# Minibinder substitutions against a Bosea DUF3572 protein

## The starting design

The starting design was a 64-residue minibinder that laid two helices against a mostly helical surface of a DUF3572 domain-containing protein from an unclassified Bosea.

Target sequence: MTERVVVRVVSAGQVDAAERLAITALGWISADIDRIGGFIDRTGIRADRIRQAAGSRDFLLGVLEHVMSDEEWLLMPFCAVSKASPREVCEARDVLASPYRIKHGSAENLVPKILPRRGFS

Starting binder: QKRKKKKKKKKKEFIILIIYLIIYVAELMVRYGLPSPEELAKFAEIFKKLAKELKEILEEEENQ

The binder's first helix ran from Phe14, on target Gly37 and Ile40, to Tyr32, on target Arg20 and Ile23, resting mostly nonpolar side chains on the target along the way. Its second helix covered the target's Gly27 to Ile33 region with Lys42, Phe43, Ile46 and Leu50.

All structures and effects on binding were computed, and none was measured. Each trial altered the working design, meaning the best one up to that point, and was compared with it.

## Trial 1: Ile18Phe

Ile18Phe worsened predicted binding and was set aside. Binder Ile18 had rested on target Ile36 and Ile40, whereas the variant could not be placed with confidence. A rigid aromatic ring may have fitted these branched side chains less well.

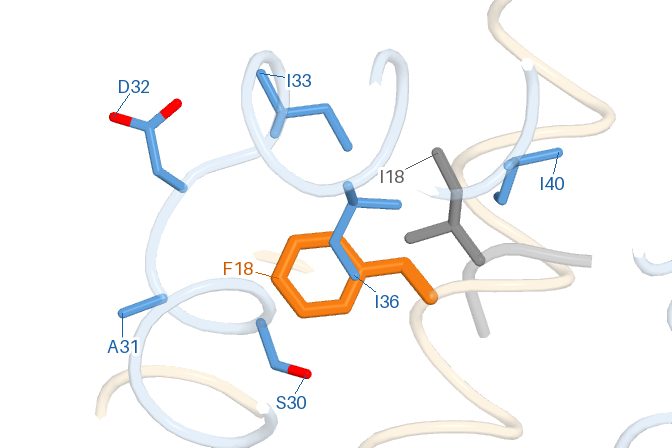
Ile18Phe near target Ile33, Ile36 and Ile40, with the old side chain gray, the new one orange and target residues blue. In every panel, a dashed line is a polar contact in that particular model; some don't hold up in repeat predictions, and the text doesn't count them.

## Trial 2: Val25Trp

Per the model, Val25Trp probably lowered affinity a great deal. Binder Val25 had sat against target Leu26 and Ser30, and no reliable binding position emerged with tryptophan. The space beside this target helix was likely too tight for an indole ring, and valine stayed.

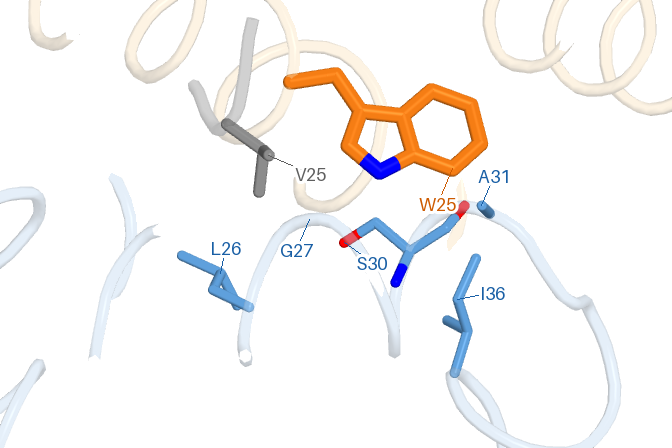
Val25Trp overlaid on the earlier design's pose, near target Leu26, Gly27 and Ser30.

## Trial 3: Val25Thr

With Val25Thr, the binder's modelled hold on the target tightened. Threonine has nearly the shape of valine, with a hydroxyl replacing a methyl group. It kept the packing against target Leu26 and Ser30 and added a hydrogen bond to Ser30, the likely source of the gain. The variant became the working design.

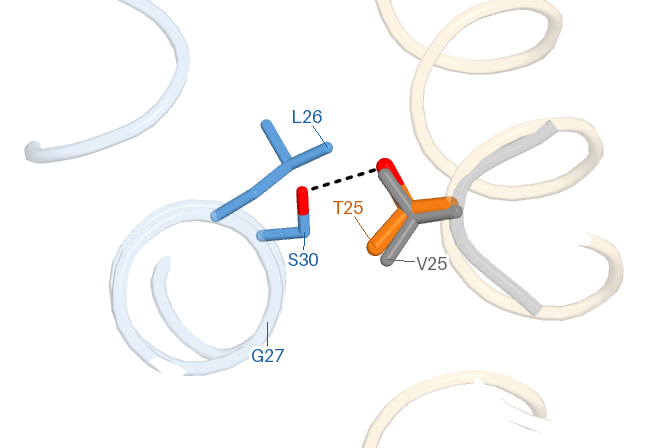
Val25Thr beside target Leu26, Gly27 and Ser30.

## Trial 4: Tyr32Glu

Tyr32Glu was tried, and binding dropped steeply, per the model. In the working design, binder Tyr32 lay on target Arg20 and Ile23, with a hydrogen bond to Glu19 and a backbone hydrogen bond to Arg20. The variant's placement was uncertain. Glutamate removed the ring and could have brought a like charge near Glu19, so either effect may have contributed. Tyrosine was retained.

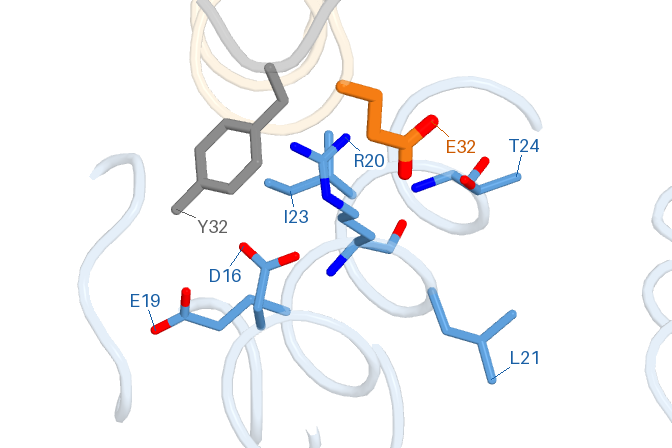
Tyr32Glu overlaid on the earlier design's pose, near target Glu19, Arg20 and Ile23.

## Trial 5: Ile46Thr

Against the working design, Ile46Thr sharply lowered predicted affinity and was rejected. Binder Ile46, on the second helix, had packed against target Ala31 and Asp32, while threonine only grazed Ile33. The shorter, more polar side chain apparently left this patch poorly covered.

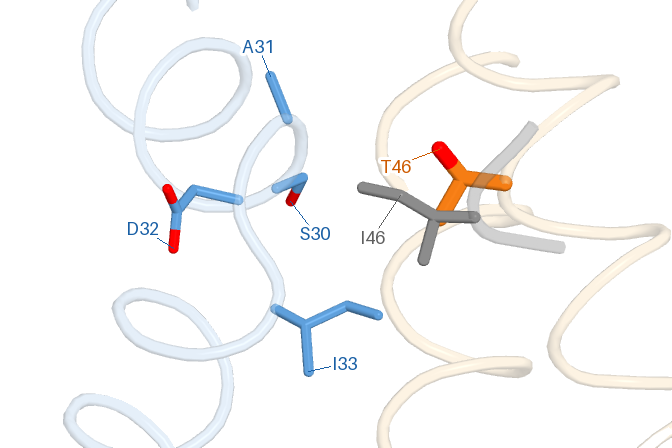
Ile46Thr beside target Ala31, Asp32 and Ile33.

## Trial 6: Leu28Arg

Leu28Arg left the design a much weaker binder in the prediction. Binder Leu28 had lain against target Ile23 and Gly55, and the arginine variant had no dependable pose. Neither neighbor could balance a positive charge, which suggested that the site needed a nonpolar occupant. Leucine stayed.

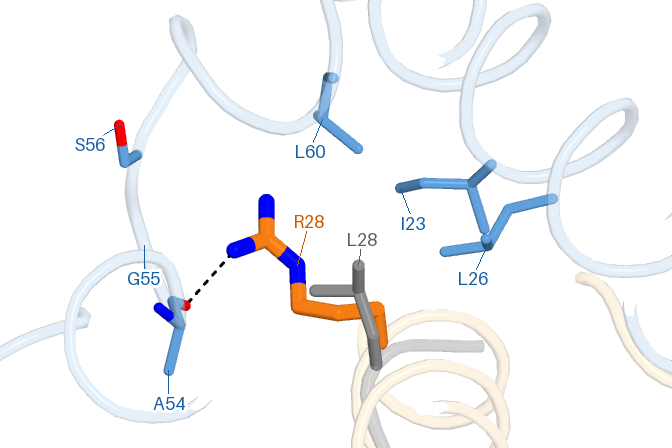
Leu28Arg near target Ile23, Leu26, Ala54 and Gly55.

## Trial 7: Ile18Leu and Ile22Thr

Ile18Leu and Ile22Thr together made predicted binding far worse. Binder Ile18 had contacted target Ile33 and Ile36, but leucine kept only Ile36. Binder Ile22 had also leaned on Ile36, whereas threonine merely brushed it and Ser30. Thinner nonpolar cover here was a plausible cause, though the loss could not be assigned to either substitution. Both were dropped.

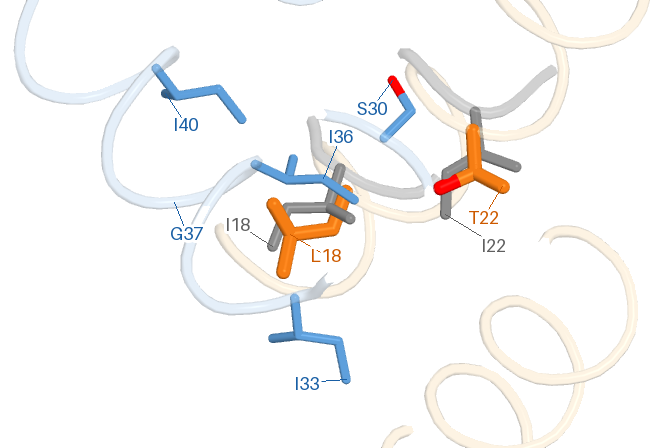
Ile18Leu and Ile22Thr near target Ser30, Ile33 and Ile36.

## Trial 8: Phe14Tyr and Leu50Glu

Per the model, Phe14Tyr with Leu50Glu probably boosted affinity. Binder Phe14 had rested on target Gly37 and Ile40; tyrosine kept Ile40 and both packed against and hydrogen-bonded to Asp41. Binder Leu50 had contacted target Ile33, which glutamate hardly reached, and binder Leu21 gained contact with target Ile36.

A hydroxyl suits a neighboring carboxylate, but neither substitution was tested alone, so the credit belonged to the pair. Both entered the working design.

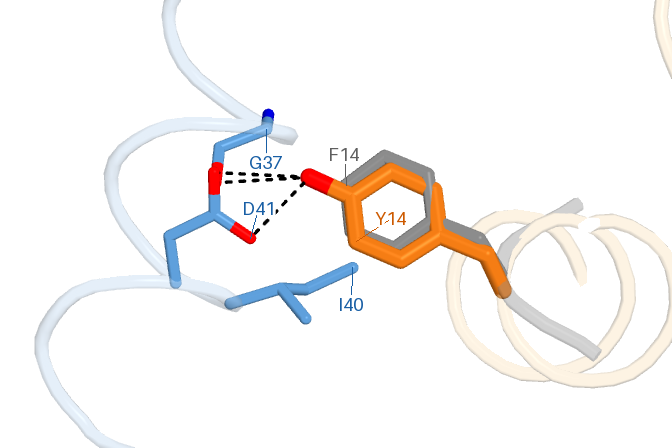
Phe14Tyr beside target Gly37, Ile40 and Asp41.

## Trial 9: Tyr32Phe and Glu50Asp

With Tyr32Phe and Glu50Asp, the computed hold on the target loosened greatly, and the pair was discarded. The variant could not be positioned reliably. Phenylalanine preserved the ring that had lain on target Arg20 and Ile23 but lacked the hydroxyl to bond with Glu19. Binder Glu50 had only skimmed target Ile33, making the missing hydroxyl the more obvious suspect, although the effects were not separated.

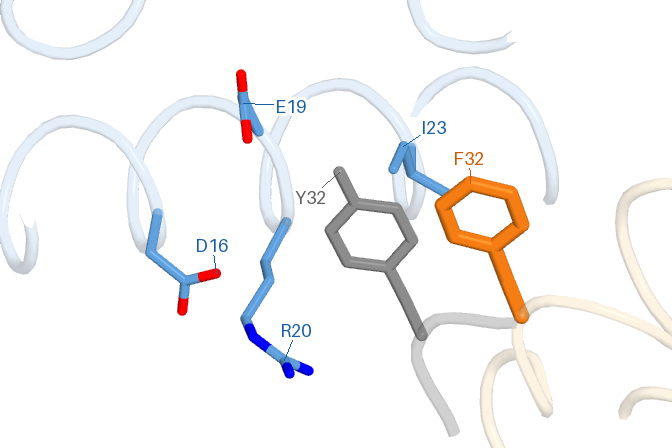
Tyr32Phe overlaid on the earlier design's pose, near target Glu19, Arg20 and Ile23.

## Trial 10: Tyr24Leu

Tyr24Leu was tried, and binding held about steady, per the model. Leucine kept the tyrosine's contacts with target Ile50 and Ala54 and also reached Phe59. Elsewhere, binder Tyr20 gained a hydrogen bond to target Arg51, and binder Ile46 met target Ile33. These additions brought no clear benefit, so the working design kept Tyr24.

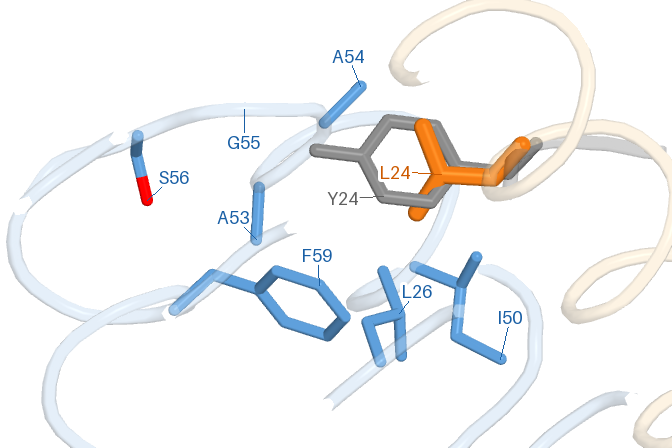
Tyr24Leu near target Ile50, Ala54 and Phe59.

## Trial 11: Ile18Trp and Tyr24Trp

Relative to the working design, Ile18Trp with Tyr24Trp greatly lowered predicted affinity. Binder Trp18 kept the contacts with target Ile33 and Ile36, added Ser30 and Asp32, and hydrogen-bonded to the Ser30 backbone. Binder Trp24 lay on target Ile50 and Ala54, as tyrosine had. Binder Tyr32 and Leu34 gained packing on target Glu19 and Arg20, respectively.

However, binder Ile22 lost target Ile36, and Thr25 lost both its packing and its hydrogen bond with Ser30. The added bulk seemed to displace existing interactions, though neither tryptophan could be singled out. Neither was kept.

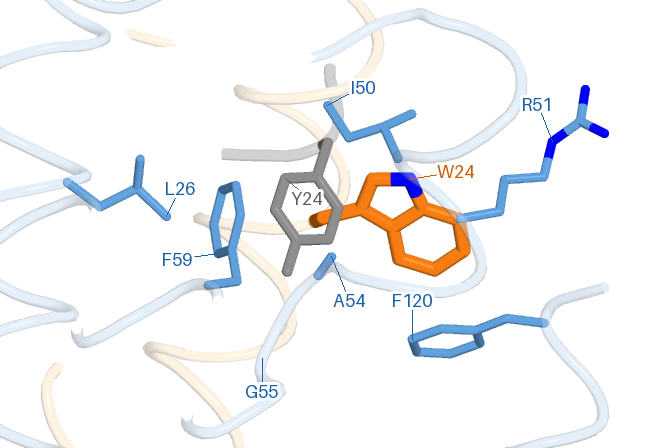
Tyr24Trp near target Ile50, Arg51, Ala54 and Phe59.

## Trial 12: Leu21Gly

Leu21Gly left a far weaker predicted binder and was not adopted. Binder Leu21 had nestled against target Ile36 and Phe39, and the glycine variant found no convincing pose. Removing the side chain probably opened a gap in the hydrophobic center of the interface, and glycine also tends to destabilize helices.

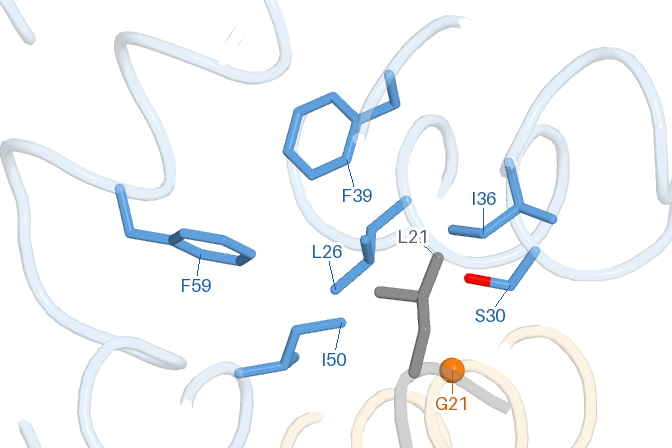
Leu21Gly near target Leu26, Ile36, Phe39 and Ile50.

## Trial 13: Tyr24Trp and Phe43Arg

Combining Tyr24Trp with Phe43Arg severely worsened computed binding. Binder Tyr24 had contacted target Ile50 and Ala54, and binder Phe43 had covered target Gly27, Ser30 and Ala31; the variant's placement was too uncertain to compare. Arginine may have been ill suited to that uncharged patch, but tryptophan could also have contributed, having appeared in the earlier unfavorable pair. Both were set aside.

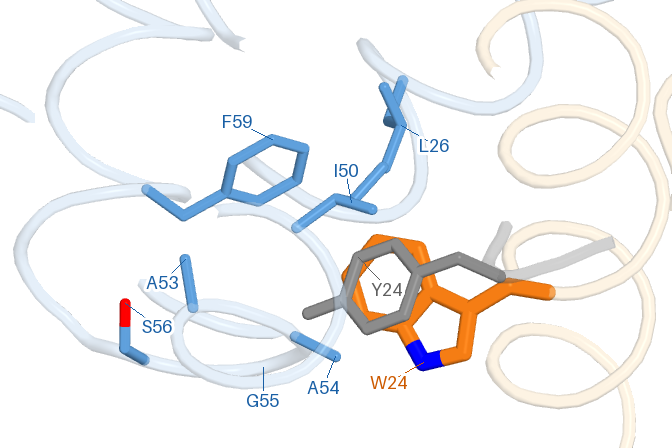
Tyr24Trp near target Leu26, Ile50, Ala54 and Phe59.

## Trial 14: Tyr24Ile

Per the model, Tyr24Ile probably did little to alter affinity. Isoleucine preserved the packing on target Ile50 and Ala54, and binder Tyr32 gained packing on target Glu19. As with leucine, a medium-sized aliphatic group appeared to do the ring's job. The working design was unchanged.

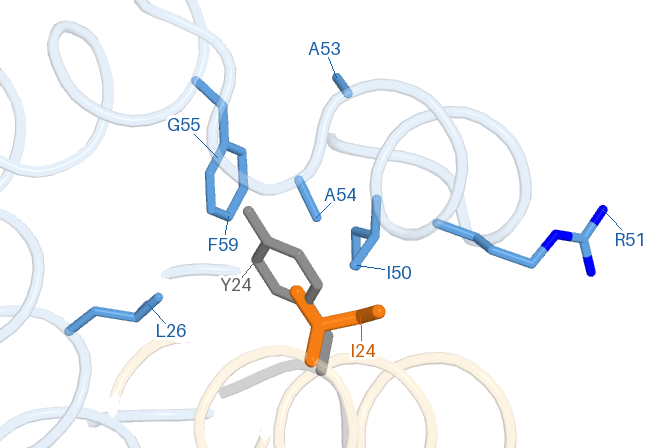
Tyr24Ile near target Ile50, Arg51 and Ala54.

## Trial 15: Phe43Met

With Phe43Met, the predicted hold on the target tightened, and the substitution was carried forward. Methionine kept the phenylalanine's contacts with target Ser30 and Ala31 but gave up Gly27. Binder Glu39 gained contact with target Ala31, Ile46 with Ile33, and Tyr32 with Glu19, while binder Met29 lost target Ile23 and Gly27. A flexible, nonpolar side chain may have let the second helix settle better, though this mixed exchange of contacts did not fully explain the gain.

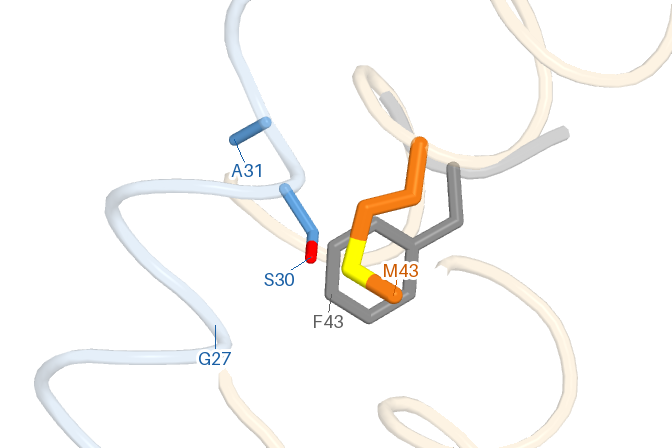
Phe43Met beside target Gly27, Ser30 and Ala31.

## Trial 16: Tyr24Ile

Tyr24Ile was tried with Met43 in place, and modelled binding held roughly steady. Binder Tyr24 now lay against target Ile50, Arg51 and Ala54, and isoleucine kept all but Arg51. That contact seemed dispensable, but with nothing gained, tyrosine remained.

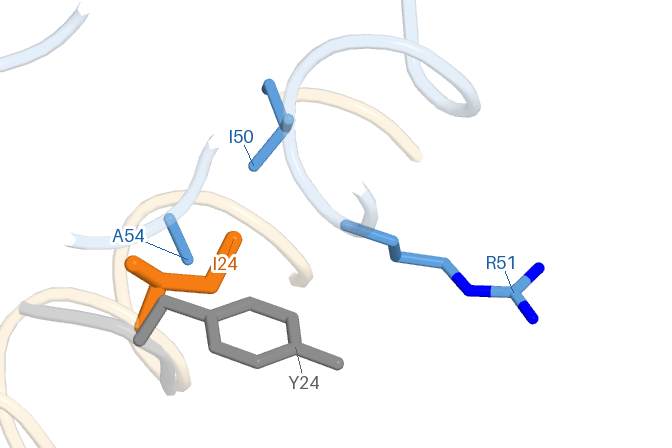
Tyr24Ile beside target Ile50, Arg51 and Ala54.

## The final design

The best design came from trial 15 and carried Phe14Tyr, Val25Thr, Phe43Met and Leu50Glu. It was predicted to bind far better than the start, with a confidently modelled interface. Thr25 still hydrogen-bonded to target Ser30, but Tyr14 rested on Ile40 without its earlier bond to Asp41.

Final binder: QKRKKKKKKKKKEYIILIIYLIIYTAELMVRYGLPSPEELAKMAEIFKKEAKELKEILEEEENQ

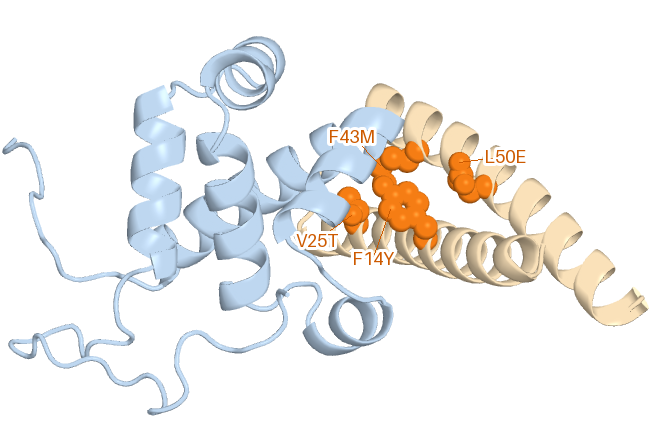
The final complex, with the target pale blue, the binder pale orange and side chains that differ from the start as orange spheres.

## What the predictions favored

The predictions favored a hydrophobic face on the binder's first helix. Leu17, Ile18, Leu21 and Ile22 together covered target Ile33, Ile36, Phe39 and Ile40, and Leu28 met target Ile23. On the second helix, Ile46 was preferred to threonine over target Ala31 to Ile33, and flexible Met43 to phenylalanine against Ser30 and Ala31.

Hydroxyl groups were favored where the target offered a partner: compact Thr25 for Ser30, and Tyr32, with its ring on Ile23, for Glu19. Tyr14 and Glu50 were supported only as a pair. Binder position 24 was more permissive, accepting tyrosine, leucine or isoleucine against target Ile50 and Ala54.

The changes to avoid, by these predictions, were aromatic bulk at binder positions 18 and 25, loss of the side chain at 21, charge at 28 or 32, and a small polar residue at 46. Threonine at 22, tryptophan at 24, phenylalanine at 32 and arginine at 43 were also suspect, though each was seen only alongside another substitution.